Student: The target is the protein with UniProt accession B1L550: MRLPEELLERARDIHSEAPSHRIKLDRVGSFGLKVPVEFKGFLLLAEADVWVSLPEGRRGVDLSRQVEAIYELSNPPKDPFSLCREAAISLLEKLNYADSSGVSIRFDAPLQDGESLKYYGVEISSIASDEIINKIRVEILGMTACPCTAELIRAYKSSEIAATHTQRSLGILEVSTKAEHPDPDKLASIIERAMSSPLRTYTKRPDEGGLVIRSLSNARLAEDVVREMIHLFLEEFGHLPEDTHILAAVRSMESVHMHDIYAERSFSLDEIRKEISSH

The starting design is an 82-residue minibinder: DPVEEAKIYFKYAKFLIDMAERKLERGDVEFAARWYKEALELLEYALEIAEEAGNEELIKEIKEEIERVKKLIEELEKKLKG

Structure prediction before any mutation:
């Protein structure tokens, strides 16, 4: 039996009703959307999350309007940073009951590696309210070499051949700022330069030997990789607002251990400058 | 409005199909197949909404596009296995 037309009309406005429990929600949205973006001339298929806040007096979010906000802006494809910021603003305009919105976009960024490409992880977000906060996280693999093992082997063998274990390590930089998103390639470069050696997608046998020798020559503790990342970050991005927040981290997949090694520091620019200048 | 909601997802699925077609024209069979699969998921979601709304013209349009995209995916997957 079909319901009368007037009852259907009343039942259709569920989202604007007051909820049974008047509790605000911080993030209500659509997660895992596939959106095309254009990054450095490459057409990539990124993954996006979109959300808004929901006041205690409103039962539901118009999810299709959230999807519409980012879809309209993704056609034609454009750079992911503009898409991220503009979609966050559009969400607040389309869903005027919300006092904040957010958009996250994740993709694998291409990076030139000789004649080949390699990729590193990028996640950007923009949180809009009475201001916009931009966040970027970059993850890239590199090589690290253990200085403790290198010294121990040298002491025992008195060998002219340097030896230590090398391993892949994941470097992480995360930046939250009121300024525009930092350039992800510069963040990736900081991480790679802090490591013992970069990873390559293609190497010939002579080049492989050179990478290993360079790693052994630049043996660093995970702790010192993080310190170097911070040093290099301050040289490149010390001009950002003082309340900019940074996380620098390394996860090393140690070749002689069953478990990963992890080092991390988070700080604001104001905080780290005071710390450094006190020494 | 369910009909407008279904149209939004249908429109975006067609946009992804257009992007997949452009990739296929350039010979990137694997990338095109990935994008067609994502578009198919959106088409199927749009169909669910259109069926709940009872919009027969929209249901027919979406079903036709689903069948077309499914055939394309099968053809491209055969090429990738060869």
């Amino acid at each position: 039996m079909r319901l009368p037309e007037e009852l259907l009309e009343r039942a259709r406005d569920i989202h604007s009703e007051a909820p049974s429990h008047r509790i605000k929600l911080d993030r209500v949205g659509s997660f895992g959307l596939k959106v095309p973006v254009e990054f450095k001339g490459f057409l990539l298929l990124a993954e996006a999350d979109v959300w808004v806040s929901l006041p205690e007096g409103r039962r539901g979010v118009d999810l299709s309007r959230q999807v519409e906000a980012i879809y309209e802006l993704s056609n034609p494809p454009k750079d992911p940073f503009s898409l991220c910021r503009e979609a966050a603003i559009s969400l607040l305009e389309k869903l005027n009951y919300a006092d904040s919105s957010g958009v996250s976009i994740r993709f694998d960024a291409p990076l030139q590696d000789g004649e080949s490409l390699k990729y590193y992880g990028v996640e950007i977000s923009s949180i809009a309210s009475d201001e916009i906060i931009n966040k970027i996280r970059v993850e890239i693999l590199g090589m690290t070499a253990c200085p403790c093992t290198a010294e121990l082997i040298r002491a025992y063998k008195s060998s002219e051949i340097a030896a230590t274990h090398t391993q892949r390590s994941l470097g992480i930089l995360e930046v939250s700022t009121k300024a525009e998103h930092p350039d992800p390639d510069k963040l990736a470069s900081i991480i790679e330069r802090a490591m013992s050696s970069p990873l390559r997608t293609y190497t010939k046998r002579p080049d492989e030997g050179g990478l290993v020798i360079r790693s052994l020559s630049n043996a660093r503790l995970a702790e010192d990789v993080v310190r170097e990342m911070i040093h290099l970050f301050l040289e490149e991005f010390g001009h950002l607002p003082e309340d900019t927040h940074i996380l620098a981290a390394v996860r090393s997949m140690e070749s002689v251990h069953m478990h990963d090694i992890y080092a991390e520091r988070s700080f604001s620019l104001d905080e780290i400058r005071k710390e450094i200048s006190s020494h | 409005d369910p009909v407008e909601e279904a149209k939004i997802y249908f429109k975006y699925a067609k946009f992804l199909i257009d992007m997949a077609e452009r990739k296929l024209e350039r010979g990137d069979v694997e990338f095109a197949a990935r994008w067609y699969k994502e578009a198919l998921e959106l088409l199927e979601y749009a169909l669910e909404i259109a069926e709940e709304a009872g919009n027969e013209e929209l249901i027919k349009e979406i079903k036709e596009e689903i069948e077309r995209v499914k055939k394309l995916i099968e053809e491209l997957e055969k090429k990738l296995k060869g």

How does it sit?

Tutor: Its first helix lies along the target's helix from Ser64 to Ser74, reaching the target's Pro36 and Pro77. Its second helix meets the target's strands at Lys34, Pro36 and Leu43 to Leu45. All structures and binding effects here are computed, not measured.

Student: The first candidate has lysine in place of binder Asp18, which has no steady partner, and tyrosine in place of Trp35, which covers target Pro36 and Leu43 to Leu45. What is the predicted verdict?

Tutor: Detrimental. No reliable pose emerges. Tyrosine may be too small for that hydrophobic patch, though either mutation could be responsible.

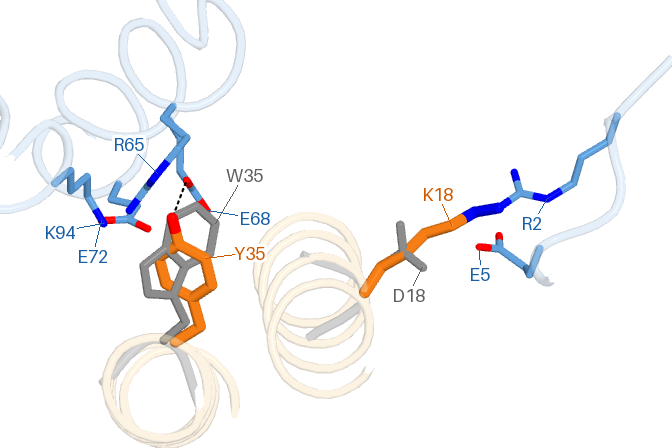
Tyrosine in place of Trp35 and lysine in place of Asp18, old binder overlaid on the new pose, with old side chains gray, new ones orange and target residues, including Arg65, Glu68 and Glu72, blue. Throughout, dashed lines are the polar contacts of just the one model drawn; the text follows the consensus of the predictions, so the two can differ.

Student: Binder Tyr12 touches target Tyr71 and hydrogen-bonds to the target's Lys34 backbone. Would methionine in its place, with glutamate in place of Trp35, improve on our best so far, the incumbent?

Tutor: No, a predicted setback. The placement is again uncertain; a charge plausibly suits the target's leucines poorly.

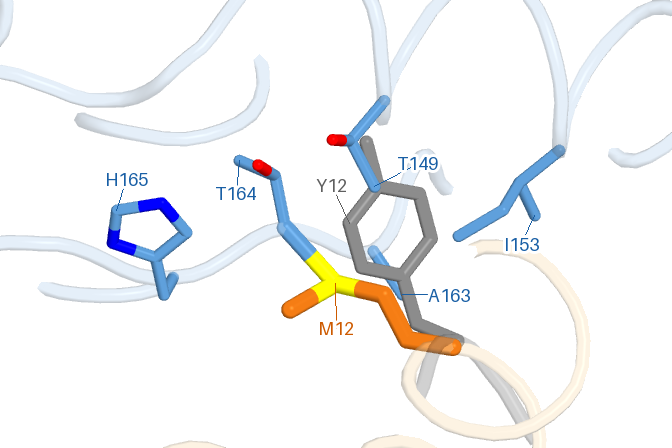
Methionine in place of Tyr12, old binder overlaid on the new pose, near target Thr149, Ile153 and His165.

Student: How would you classify leucine in place of Ile8, which touches target Glu68, with phenylalanine in place of Tyr12 and arginine in place of Asp18?

Tutor: Predicted binding is essentially unchanged, so the start stays. On the target, leucine adds Ser64 and Val67, arginine grazes Asn75, and phenylalanine trades the hydrogen bond for packing against Lys34 to Pro36. Gains and losses may cancel.

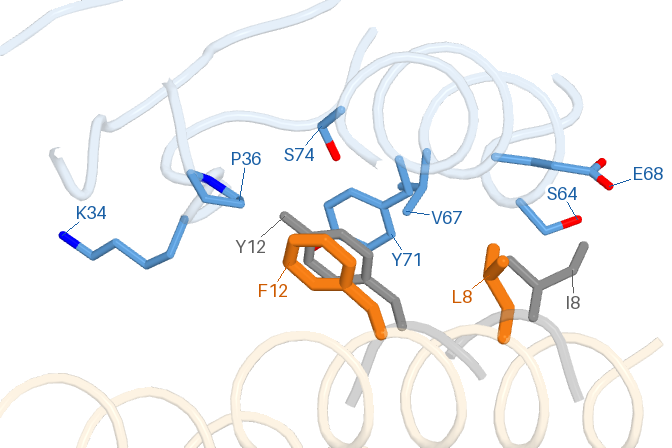
Phenylalanine in place of Tyr12 and leucine in place of Ile8, with target Lys34, Pro36, Glu68 and Tyr71.

Student: What is the verdict on phenylalanine in place of Tyr12 with leucine in place of Lys23, which rests on target Leu43?

Tutor: Strongly beneficial in the prediction, making this the incumbent. Phe12 nestles among target Val35, Pro36, Tyr71 and Ser74, and binder Ile8 and Tyr9 also reach that tyrosine. Leu23 finds no steady partner. The largely nonpolar pocket may prefer a ring without a hydroxyl, but the previous candidate has that ring too, so the accompanying mutations evidently matter.

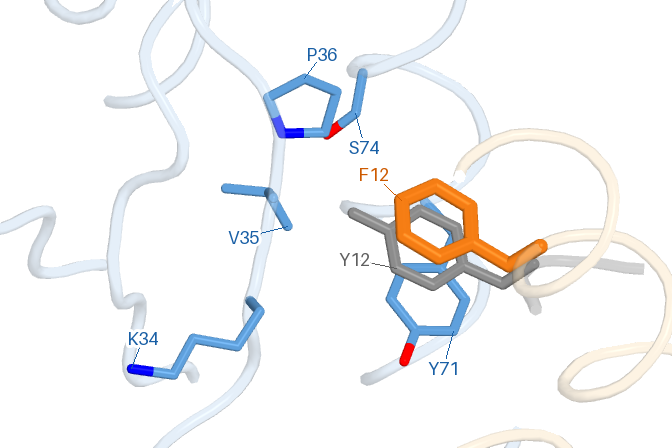
Phenylalanine in place of Tyr12, among target Val35, Pro36, Tyr71 and Ser74.

Student: Would the incumbent improve with arginine in place of Glu4, which lacks steady contact, and leucine in place of Ile8, now against target Glu68 and Tyr71?

Tutor: No, the modelled change is lateral. Leu8 adds target Val67. Arg4 forms a salt bridge with target Glu68, perhaps offset by repulsion from target Arg65.

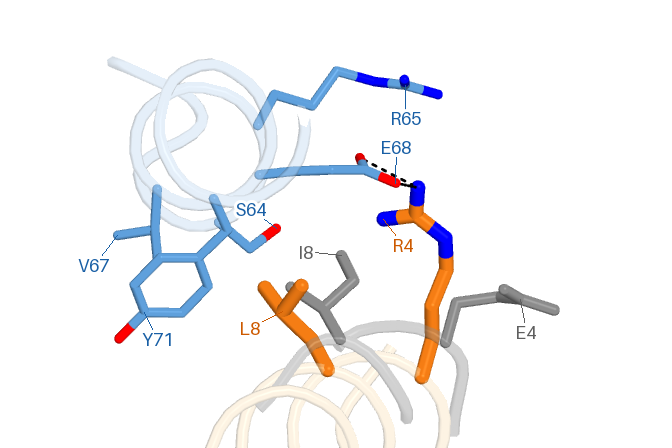
Leucine in place of Ile8 and arginine in place of Glu4, with target Arg65, Val67 and Glu68.

Student: How does leucine in place of Phe31, a second-helix residue without steady target contact, affect binding?

Tutor: It is expected to stay about the same. Leu31 only brushes target Leu43, probably too lightly to matter.

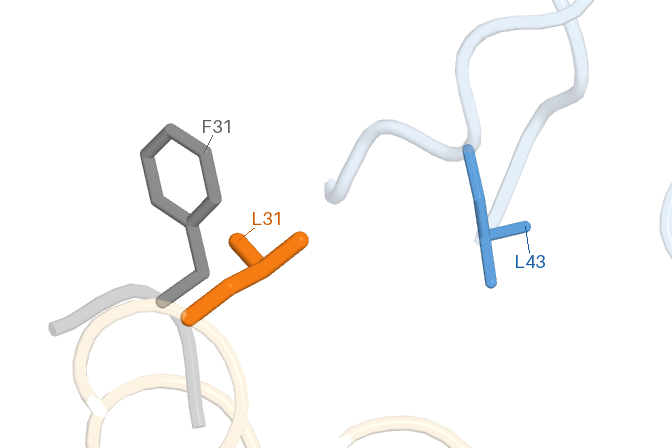
Leucine in place of Phe31, beside target Leu43.

Student: And the verdict on leucine in place of Ile8, beside target Glu68 and Tyr71, plus arginine in place of Asp18 and leucine in place of Phe31, both unengaged?

Tutor: Neutral, as computed. Leu8 keeps the same partners, Arg18 hydrogen-bonds to target Asn75, and Leu31 skims target Leu43. Competition with water may leave that bond worth little.

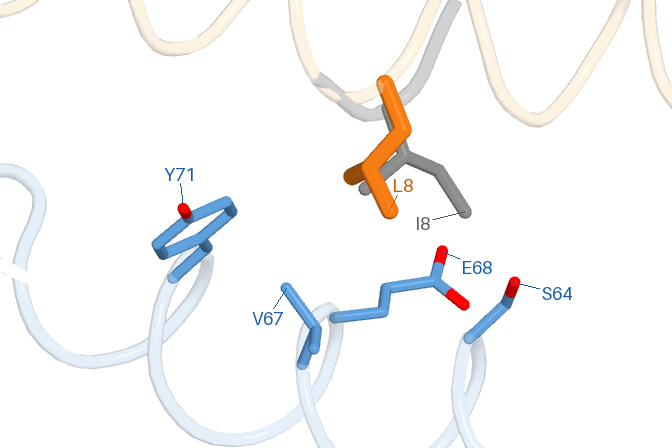
Leucine in place of Ile8, with target Val67, Glu68 and Tyr71.

Student: Would that same leucine in place of Ile8 improve the incumbent alongside glutamate in place of binder Arg34, which has no steady partner?

Tutor: No, a slight predicted setback. Neither position changes partners, though binder Phe12 loses touch with target Val35 and Ser74. The cause is unclear.

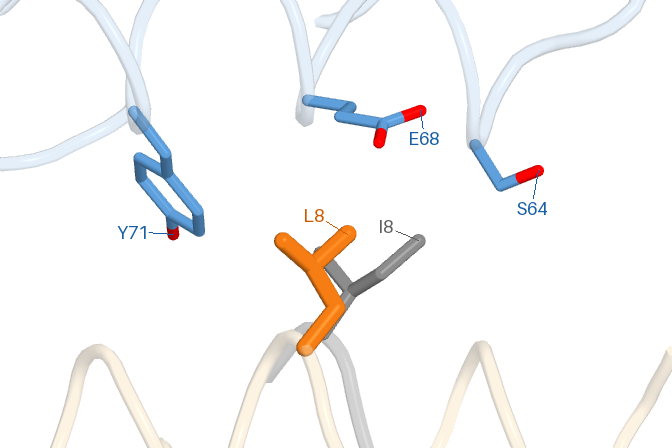
Leucine in place of Ile8, with target Ser64, Glu68 and Tyr71.

Student: How would you classify arginine in place of Glu4 with leucine in place of Phe31, two positions still free of the target?

Tutor: Computed binding is about unchanged. Arg4 again pairs with target Glu68 near the like-charged Arg65, possibly an even trade, and Leu31 hardly reaches target Leu43.

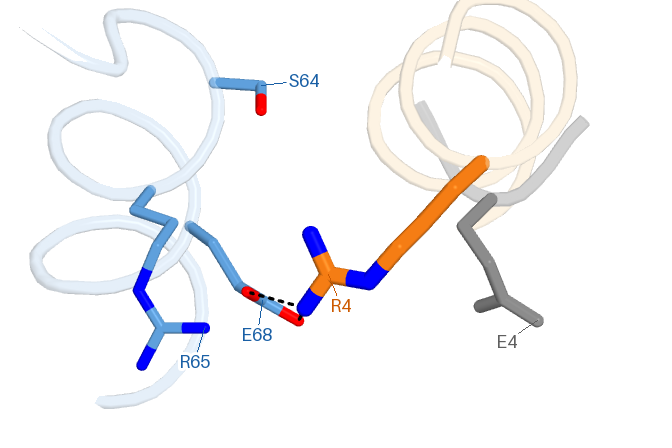
Arginine in place of Glu4, with target Ser64, Arg65 and Glu68.

Student: Next comes leucine in place of Met19, which leans on target Pro77, with glutamate in place of both Arg34 and Tyr45, neither in steady contact. The verdict?

Tutor: Beneficial, by prediction, and all three carry forward. Leu19 spans target Pro36 and Pro77, so its branched side chain may fit better between them. The glutamates make no steady contact, but their contribution cannot be separated.

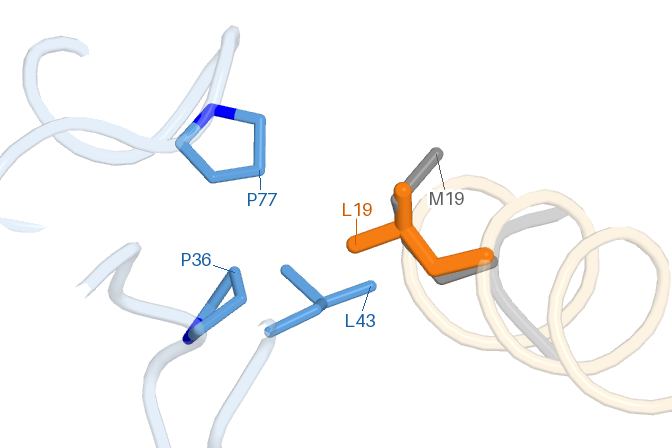
Leucine in place of Met19, with target Pro36, Leu43 and Pro77.

Student: Binder Phe12, Phe15, Leu16 and Trp35 surround target Pro36, with Phe15 also on target Ser74, Asn75 and Pro77. Would we gain from leucine in place of Phe12, serine in place of Phe15, lysine in place of Leu16, tyrosine in place of Trp35 and isoleucine in place of the unengaged Phe31?

Tutor: No, a large predicted setback, with no dependable pose. Shrinking the rings and adding polarity probably dismantles the hydrophobic centre of the interface.

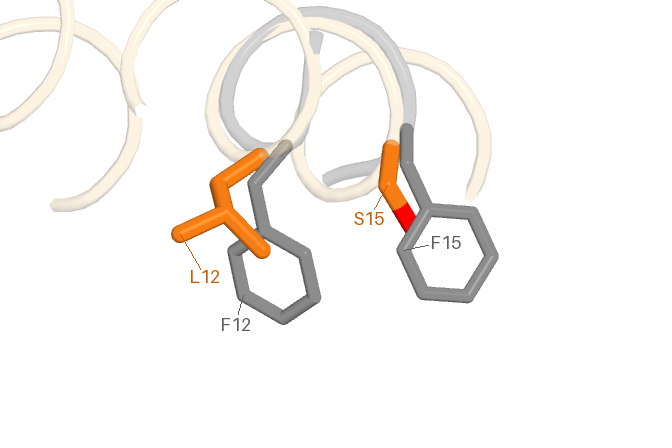
Leucine in place of Phe12 and serine in place of Phe15, old binder overlaid on the new pose.

Student: Consider histidine in place of Ile8, on target Glu68 and Tyr71, tyrosine in place of the pocket-filling Phe12, and serine in place of Glu38, on target Lys34 and Leu45. What happens to binding?

Tutor: It is predicted to decrease sharply. His8 keeps the same partners, while Ser38 loses target Leu45. Tyr12 hydrogen-bonds to the target's Ser74 and Lys34 backbone but gives up its Val35 and Pro36. Polar bonds seem a poor substitute for packing here.

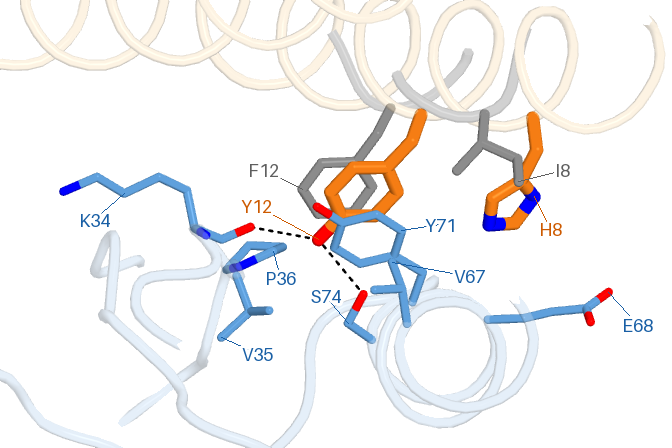
Tyrosine in place of Phe12 and histidine in place of Ile8, with target Lys34, Glu68, Tyr71 and Ser74.

Student: What about arginine in place of Glu4, Lys11 and Asp18, with leucine in place of Ile8 and Phe31? Only Ile8 has steady partners, target Glu68 and Tyr71.

Tutor: The predicted verdict is beneficial, and this becomes the incumbent. Arg4 forms a salt bridge with target Glu68, now without crowding target Arg65, and Leu8 adds target Val67. Arg18 and Leu31 graze the target; Arg11 stays free. Small gains may accumulate, but subsets of these mutations are neutral earlier, so the contacts do not fully explain it.

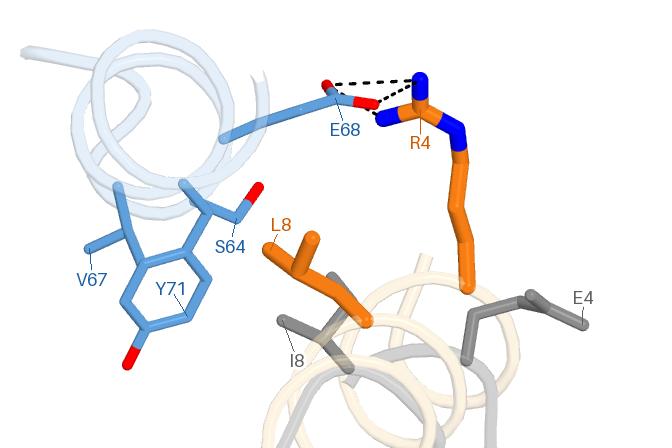
Leucine in place of Ile8 and arginine in place of Glu4, with target Val67, Glu68 and Tyr71.

Student: Would serine in place of Phe15 and tryptophan in place of Leu19 be an upgrade? Both old residues touch target Pro36 and Pro77, among others.

Tutor: No, a large setback is predicted. Both new residues hydrogen-bond to target Asn75, and Trp19 lies against target Pro76 and Pro77, but neither covers target Pro36. That lost packing probably outweighs the new bonds.

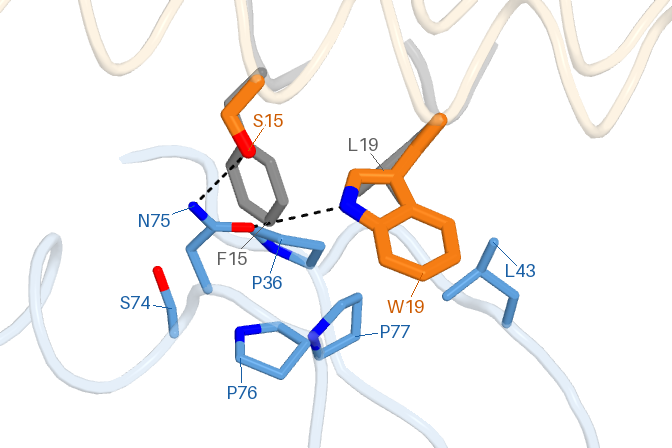
Tryptophan in place of Leu19 and serine in place of Phe15, with target Pro36, Asn75, Pro76 and Pro77.

Student: Which design is best overall?

Tutor: The incumbent with the three added arginines, predicted to bind far better than the start: DPVREAKLYFRFAKFLIRLAERLLERGDVELAAEWYKEALELLEEALEIAEEAGNEELIKEIKEEIERVKKLIEELEKKLKG

Its mutations give it Arg4, Leu8, Arg11, Phe12, Arg18, Leu19, Leu23, Leu31, Glu34 and Glu45.

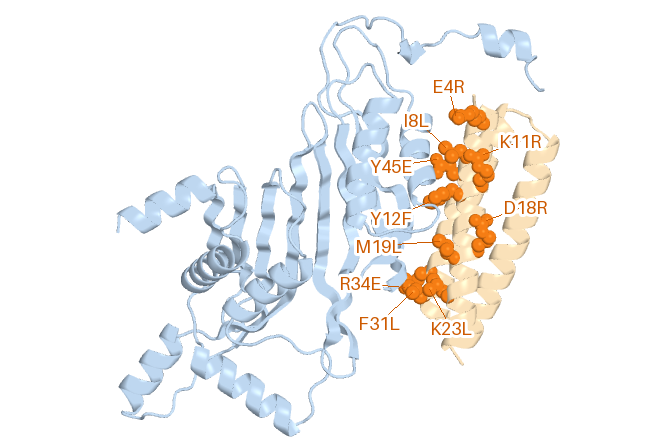
The final complex, target pale blue and binder pale orange, with side chains that differ from the start as orange spheres.

Student: What does this target want from a binder?

Tutor: The predictions favor hydrophobic cover around target Pro36: phenylalanine at binder positions 12 and 15, leucine at 16 and 19, and tryptophan at 35, extending over the target's strand leucines. They also favor an aliphatic residue at 8 against target Tyr71, and accommodate arginine at 4 beside target Glu68 and a long side chain at 38 reaching target Leu45. Although the evidence comes mostly from combined mutations, they argue against shrinking the central rings, putting charge among them, or trading their packing for hydrogen bonds.